The target is the ribonuclease P protein component from Candidatus Wolfebacteria.

Target sequence: MLAKKFRLPIYKWQQEKKTTIARRSSFFIVKFRTNNLEFSRFGIIISAKVSKKAVARNKIKRTIFNFIRLKKLHLNSSRDILIIVLPLANQLTKKEIQEQLKQQLTVEI

Starting minibinder sequence: MFSKKTLKEIKNFMENFKEVQAFIKNLGPEGEMILNEFIEALGKAKSREEAEAAFLEFAGLIVPDEKKRKKMFKEFAKKFLN

The predicted pose of the binder on its target:
């Protein structure tokens, strides 16, 4: 599981007024902001339409955080990153979620 | 559980909270989408417990203090669930 210091609570995102860059696909919207840290932080919002069960949505969130940890994506840059998981992502397997996010998170902004 | 007219009133009520205003402003269209999904979940709720769960899940994104989230729900419930 990704350590808490690399996770960004959503309420902290709304408290800062910074320029935001967004990358969009059918499955995810990824928003980026600079930060003043030596690492990146990740927040995740999951559309309720991905699953009506909160337990299932939390499992997807944990899958994404574990992927970030294992690929050390939090150590590559100094940005706050908000990942919004869109309804069509309910059609993706765990592996497909990881592959799609890797493409959106590792391409130069 | 709520009519379309009442759901519109509920959305307006929620948009009066400063935390919700900031959420919409700072997330832009995606913030509006998430708010609308919450309103839709309220419309589909079949009990007070389901409405409370939907409310507290949404509030949990934007309000860190649990007591404040429950107070917000009590204000909502007083107006819309009596």
């Amino acid at each position: 599981m990704l350590a808490k210091k690399f996770r960004l609570p959503i309420y902290k995102w709304q408290q800062e007024k910074k320029t935001t860059i967004a990358r969009r696909s059918s499955f995810f919207i990824v928003k980026f902001r600079t930060n003043n840290l030596e690492f990146s932080r990740f927040g995740i919002i999951i559309s309720a339409k991905v699953s009506k069960k909160a337990v299932a949505r939390n499992k997807i969130k944990r899958t994404i955080f574990n992927f970030i940890r294992l690929k050390k994506l939090h150590l590559n840059s100094s940005r706050d990153i908000l990942i919004i998981v869109l309804p069509l992502a309910n059609q993706l397997t765990k592996k497909e979620i990881q592959e799609q996010l890797k493409q959106q998170l590792t391409v130069e902004i | 559980m709520f009519s379309k007219k009442t759901l519109k009133e509920i959305k307006n009520f929620m948009e009066n909270f400063k935390e919700v205003q900031a959420f919409i402003k700072n997330l832009g269209p995606e913030g509006e989408m998430i708010l609308n999904e919450f309103i839709e979940a309220l419309g589909k709720a079949k009990s007070r417990e389901e409405a409370e769960a939907a409310f507290l899940e949404f509030a949990g994104l934007i309000v860190p203090d649990e007591k404040k989230r429950k107070k917000m729900f009590k204000e909502f419930a007083k107006k819309f669930l009596n």

All structures and binding outcomes described here are computed predictions, not measurements.

## Variant 1: Glu37Asn

The Glu37Asn variant is predicted to bind far more weakly than the starting design. In binder helix 3, Glu37 hydrogen-bonds to the target's Ser47 and Ala48 backbone and lies against Lys49. Asparagine is shorter and uncharged, and yields no reliable bound structure.

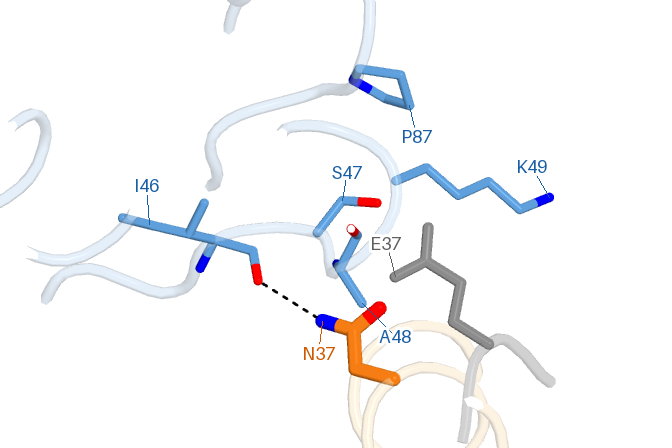
Glu37Asn, with the old side chain gray, the new one orange, and target residues including Ser47, Ala48 and Lys49 blue. Here and below, any dashes link polar atoms that lie close in one sampled model; some don't hold up in repeat predictions, and the text doesn't count them.

## Variant 2: Glu37Asp

The modelled complex bearing Glu37Asp is tighter than the starting one, and the edit is carried forward. Asp37 loses the bond to target Ala48 but keeps the Ser47 hydrogen bond and Lys49 contact. Binder Phe23, Ile34 and Glu40 gain packing against target Ile45, Ser47 and Lys49, respectively. Since aspartate and asparagine are similar in size, negative charge probably explains their different outcomes.

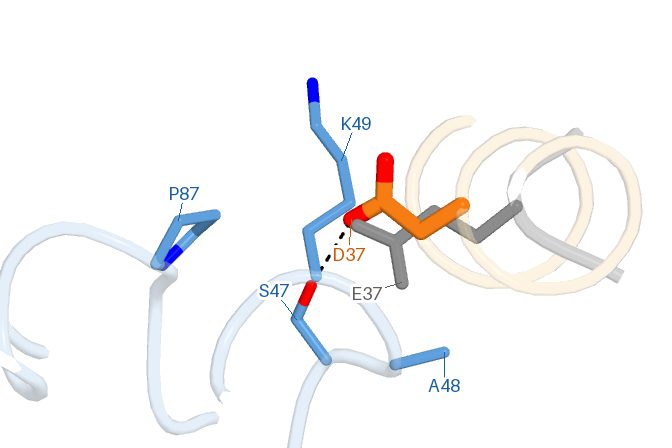
Glu37Asp beside target Ser47, Ala48 and Lys49.

## Variant 3: Lys44Asn/Pro64Trp

Lys44Asn/Pro64Trp seems to diminish predicted affinity sharply relative to the best design so far. Binder Lys44, in helix 3, only grazes target Lys52, while the loop residue Pro64 rests on target Tyr11. The variant cannot be placed reliably, and the effects of its edits cannot be separated.

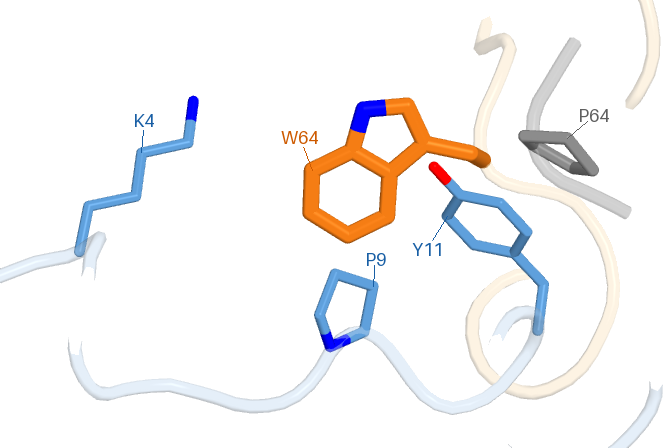
Pro64Trp near target Lys4, Pro9 and Tyr11.

## Variant 4: Glu30Gln/Pro64Met

The Glu30Gln/Pro64Met variant, set against the best design so far, is a much weaker predicted binder. Glu30, in binder helix 3, forms salt bridges with target Arg24 and Lys31 and contacts Ile29 and Ile84. Glutamine removes its charge, while methionine replaces the ring facing target Tyr11. No dependable complex emerges, and either edit could be responsible.

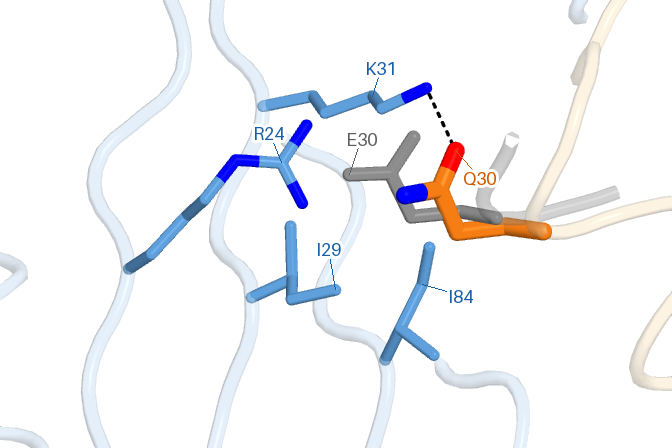
Glu30Gln among target Arg24, Ile29, Lys31 and Ile84.

## Variant 5: Met33Val

The complex bearing Met33Val is expected to be far looser than with the best design so far. Met33 extends from binder helix 3 to target Leu86. Valine may be too short for this hydrophobic contact, and its branching suits helices less well, though no trustworthy bound structure is available to check.

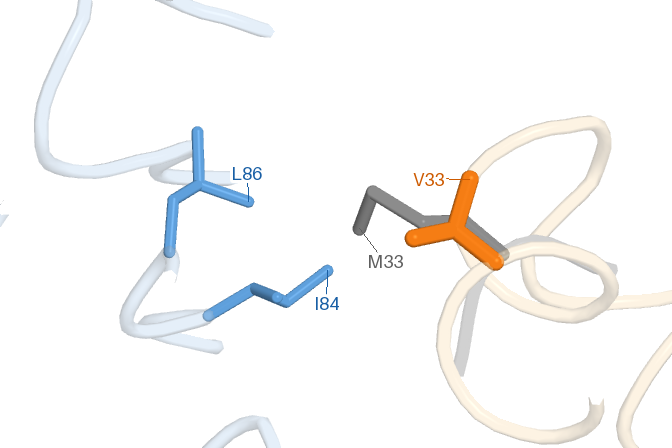
Met33Val opposite target Ile84 and Leu86.

## Variant 6: Glu30Gln

Glu30Gln alone seems to diminish computed affinity greatly, leaving the binder's placement uncertain. This edit therefore suffices for a loss like that in variant 4. Glutamine nearly preserves glutamate's shape, suggesting that target Arg24 and Lys31 need a negatively charged partner.

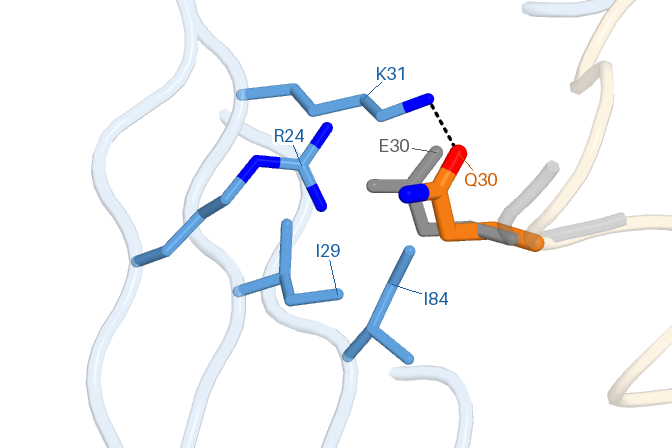
Glu30Gln facing target Arg24 and Lys31.

## Variant 7: Asn26Ser

The Asn26Ser variant is a stronger predicted binder than the best design so far, and the edit is kept alongside Glu37Asp. In binder helix 2, Asn26 touches target Gln14 and hydrogen-bonds to its backbone. The smaller serine retains only the packing, so the contacts do not explain the gain.

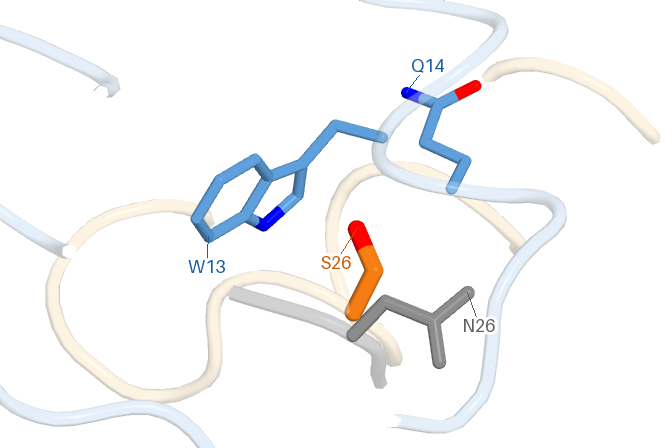
Asn26Ser beside target Trp13 and Gln14.

## Variant 8: Asp37Lys

With Asp37Lys, the complex is predicted to be much looser than with the best design so far. Binder Asp37 hydrogen-bonds to target Ser47 and adjoins Lys49. Lysine gives no reliable binding geometry, plausibly because its positive charge repels that of Lys49.

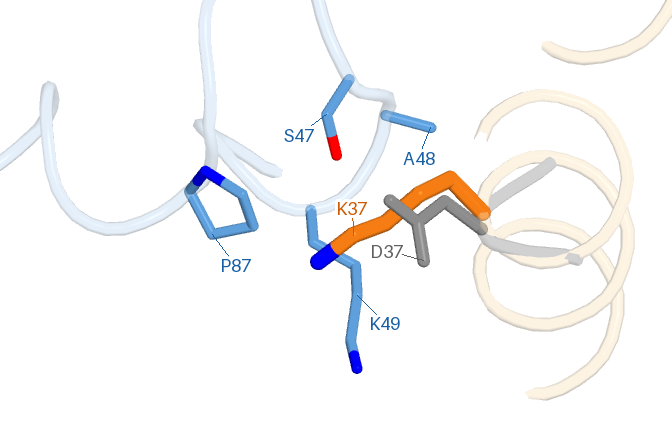
Asp37Lys laid onto the earlier design's pose, near target Ser47 and Lys49.

## Variant 9: Met33Lys

Met33Lys seems to lower predicted affinity. Where methionine packs against target Leu86, lysine only brushes Leu86 and Pro87, and binder Lys25 now sits near the like charge of target Lys17. Together with the larger loss for valine, this suggests that position 33 benefits from both length and nonpolar character.

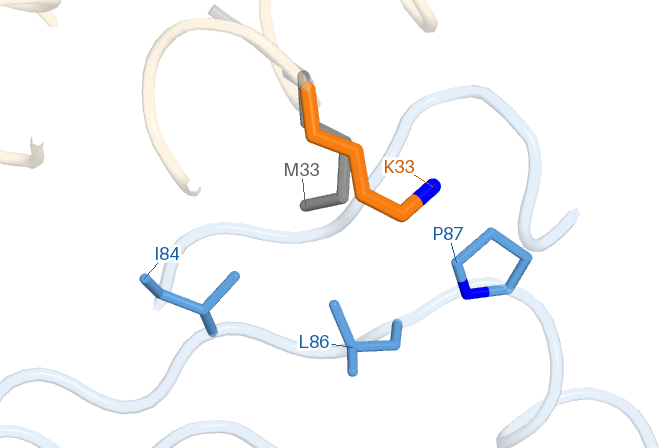
Met33Lys near target Ile84, Leu86 and Pro87.

## Variant 10: Leu27Phe/Glu57Asp

The Leu27Phe/Glu57Asp variant is computed to bind far more weakly than the best design so far. The backbone of Leu27, in binder helix 2, hydrogen-bonds to target Lys31, and Glu57, in helix 4, forms a salt bridge with target Arg57. Phenylalanine might crowd the interface or aspartate fall short of the arginine, but the complex is too uncertain to tell.

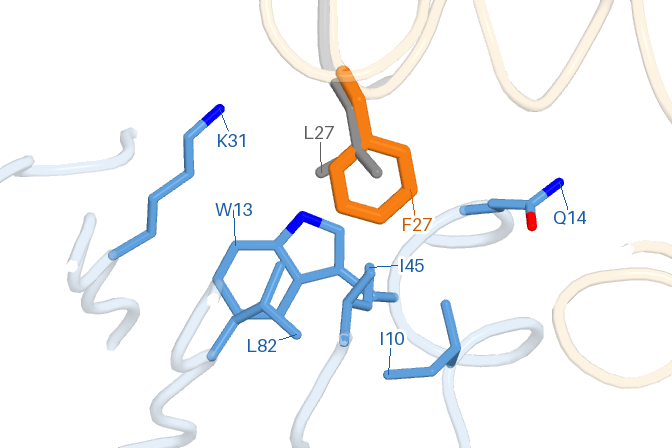
Leu27Phe among target Trp13, Lys31, Ile45 and Leu82.

## Variant 11: Ala22Glu/Asp37His

The modelled complex bearing Ala22Glu/Asp37His is looser than with the best design so far. In binder helix 2, Ala22 sits against target Gln14, which Glu22 scarcely contacts. His37 keeps the interactions with target Ser47 and Lys49 and adds Pro87, but lacks negative charge. Binder Ser26 gains a backbone hydrogen bond to target Trp13, while binder Leu61 loses contact with target Ile10. The missing charge may contribute, although neither edit is isolated.

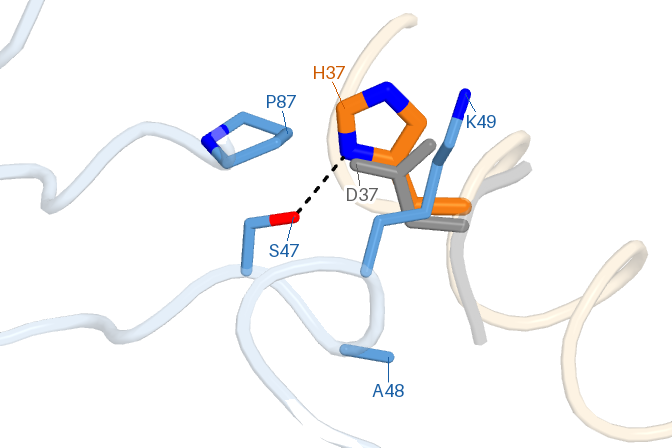
Asp37His beside target Ser47, Lys49 and Pro87.

## Variant 12: Glu57Met

Glu57Met appears to reduce computed affinity. It trades the salt bridge to target Arg57 for packing against that arginine and Ala48. Binder Ser26 gains a backbone hydrogen bond to target Trp13, but binder Ile34, Leu61 and Ile62 lose packing with target Ile84, Ile10 and Gln14, respectively. Nonpolar contact seems a poor substitute for this charge pair.

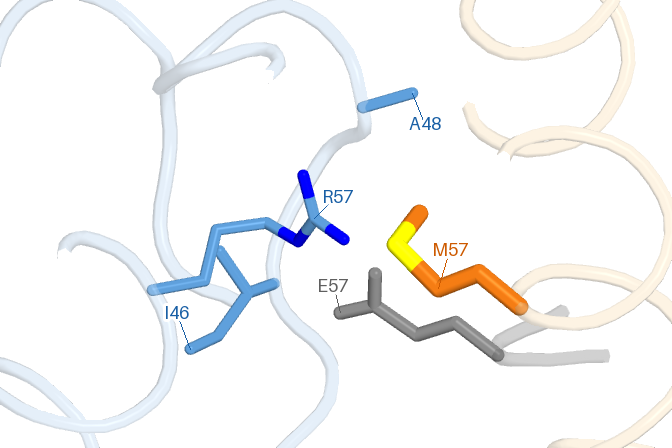
Glu57Met near target Ala48 and Arg57.

## Variant 13: Glu40Asp

The Glu40Asp variant is predicted to bind about as well as the best design so far and is not kept. This helix 3 residue still touches target Lys49 but loses its salt bridge, and binder Ile62 loses packing with target Gln14. The bridge from position 40 thus appears dispensable.

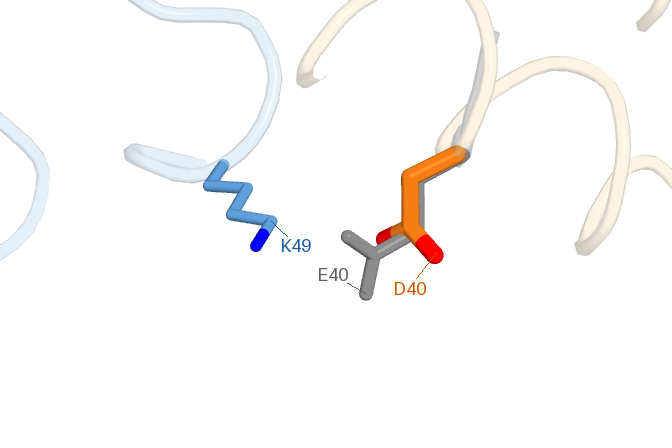
Glu40Asp beside target Lys49.

## Variant 14: Leu27Ser

The complex bearing Leu27Ser is expected to be far looser than with the best design so far, and has no reliable structure. Leu27's backbone bond to target Lys31 does not explain this, since serine could also make it. Leucine does contact target Trp13 and Leu82 in the starting design, hinting that a small polar residue suits these hydrophobic surroundings poorly.

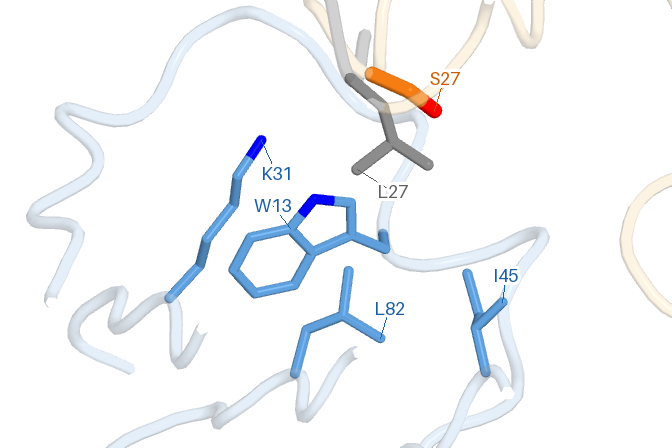
Leu27Ser among target Trp13, Lys31, Ile45 and Leu82.

## Variant 15: Glu40Gln/Pro64Trp

Glu40Gln/Pro64Trp seems to diminish predicted affinity greatly. Gln40 replaces the salt bridge to target Lys49 with a hydrogen bond, and Trp64 still meets target Tyr11. Binder Ile34, Leu61 and Ile62 lose packing as in variant 12, and binder Lys25 approaches target Lys17. Bulky Trp64 now features in two large losses and may displace the binder, but it is not tested alone.

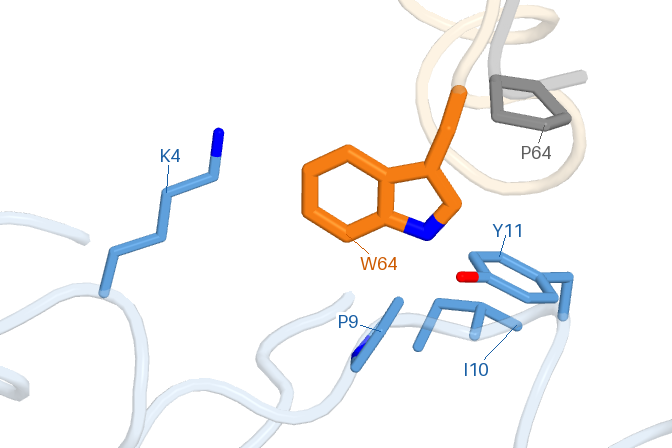
Pro64Trp near target Pro9, Ile10 and Tyr11.

## Variant 16: Glu30Asp/Glu40Trp

The Glu30Asp/Glu40Trp variant, set against the best design so far, is a far stronger predicted binder, and both edits are carried forward. Asp30 keeps the salt bridges to target Arg24 and Lys31 and the Ile29 contact, but no longer reaches Ile84. Trp40 gives up the salt bridge to target Lys49 while still lying against it. A shorter acid may hold its bridges with less flexibility, and an indole ring may cover the lysine's aliphatic stem, but neither edit can be credited separately.

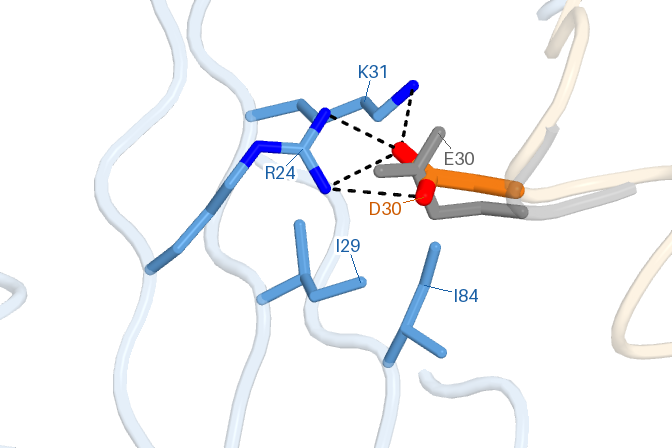
Glu30Asp among target Arg24, Ile29, Lys31 and Ile84.

## Variant 17: Asp37Lys

In this new background, the complex bearing Asp37Lys is predicted to be much looser than with the best design so far. Binder Asp37 now forms a salt bridge with target Lys49 in addition to its Ser47 hydrogen bond. Reversing the charge again leaves no credible bound arrangement, consistent with repulsion.

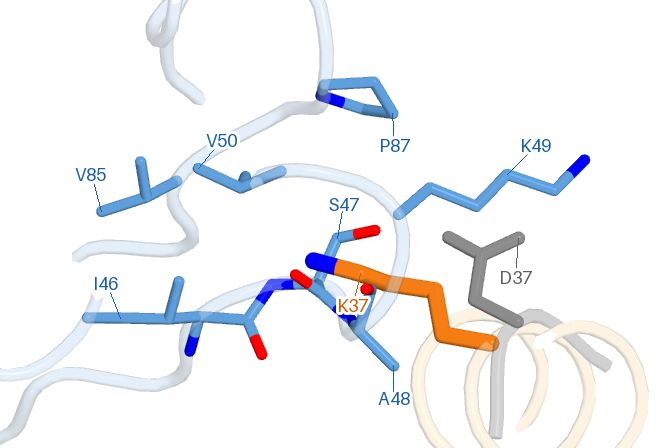
Asp37Lys laid onto the earlier design's pose, near target Ser47, Lys49 and Pro87.

## Variant 18: Pro64Ala

Pro64Ala seems to leave predicted affinity intact and is not adopted. Alanine rests against target Tyr11 as proline does, suggesting that a small side chain suffices in this binder loop and that the ring is not essential.

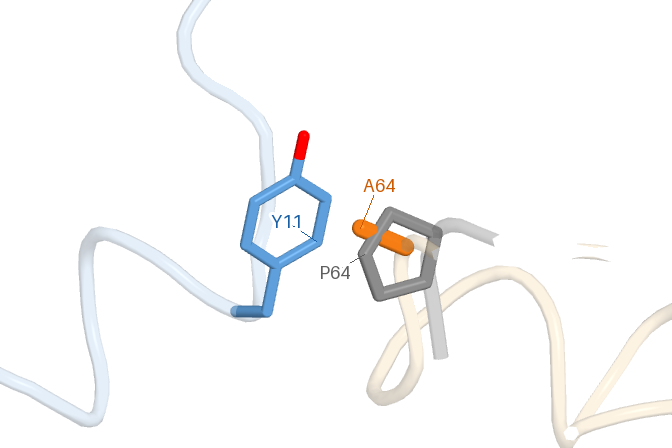
Pro64Ala beside target Tyr11.

## Variant 19: Asp30Pro

The Asp30Pro variant is computed to be a far weaker binder than the best design so far. Proline retains contact with target Ile29 but loses both salt bridges, to Arg24 and Lys31. As with glutamine, the missing charge is the likely cause, though proline also constrains the backbone.

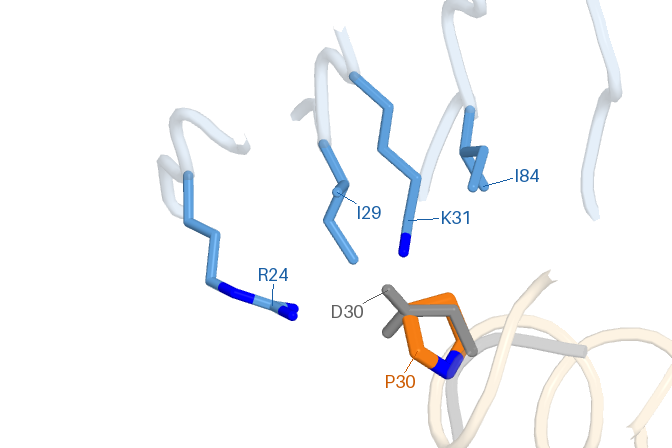
Asp30Pro facing target Arg24, Ile29 and Lys31.

## Resulting design

The best design overall is variant 16, which carries Asn26Ser/Glu30Asp/Glu37Asp/Glu40Trp and is predicted to bind far more strongly than the starting design.

Final sequence: MFSKKTLKEIKNFMENFKEVQAFIKSLGPDGEMILNDFIWALGKAKSREEAEAAFLEFAGLIVPDEKKRKKMFKEFAKKFLN

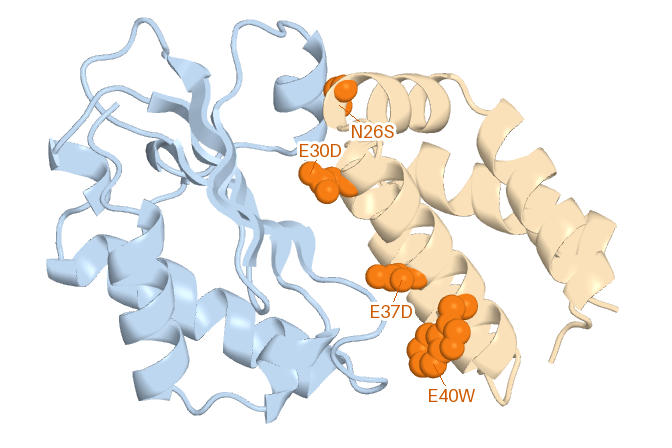
The whole final complex, with the target pale blue, the binder pale orange and side chains that differ from the start as orange spheres.

## What the target wants from a binder

The predictions favor acidic residues at three binder positions: 30 against target Arg24 and Lys31, 37 against target Ser47 and Lys49, and 57 against target Arg57. Aspartate is preferred at 37 and glutamate at 57, while aspartate at 30 is favored together with tryptophan at 40.

They also favor hydrophobic side chains of suitable reach, with binder Met33 on target Leu86 and binder Leu27 on target Lys31 and Leu82. Binder Phe23, Ile34 and Leu61 cover target Ile10, Ile45 and Ile84 between them, though alternatives are untested. Serine is preferred to asparagine at binder position 26, and either proline or alanine serves at 64.

The predictions disfavor removing the charge at binder positions 30, 37 or 57, reversing it at 37, and placing valine or lysine at 33 or serine at 27. Tryptophan at 64 and phenylalanine at 27 are also suspect, but only on the evidence of paired edits.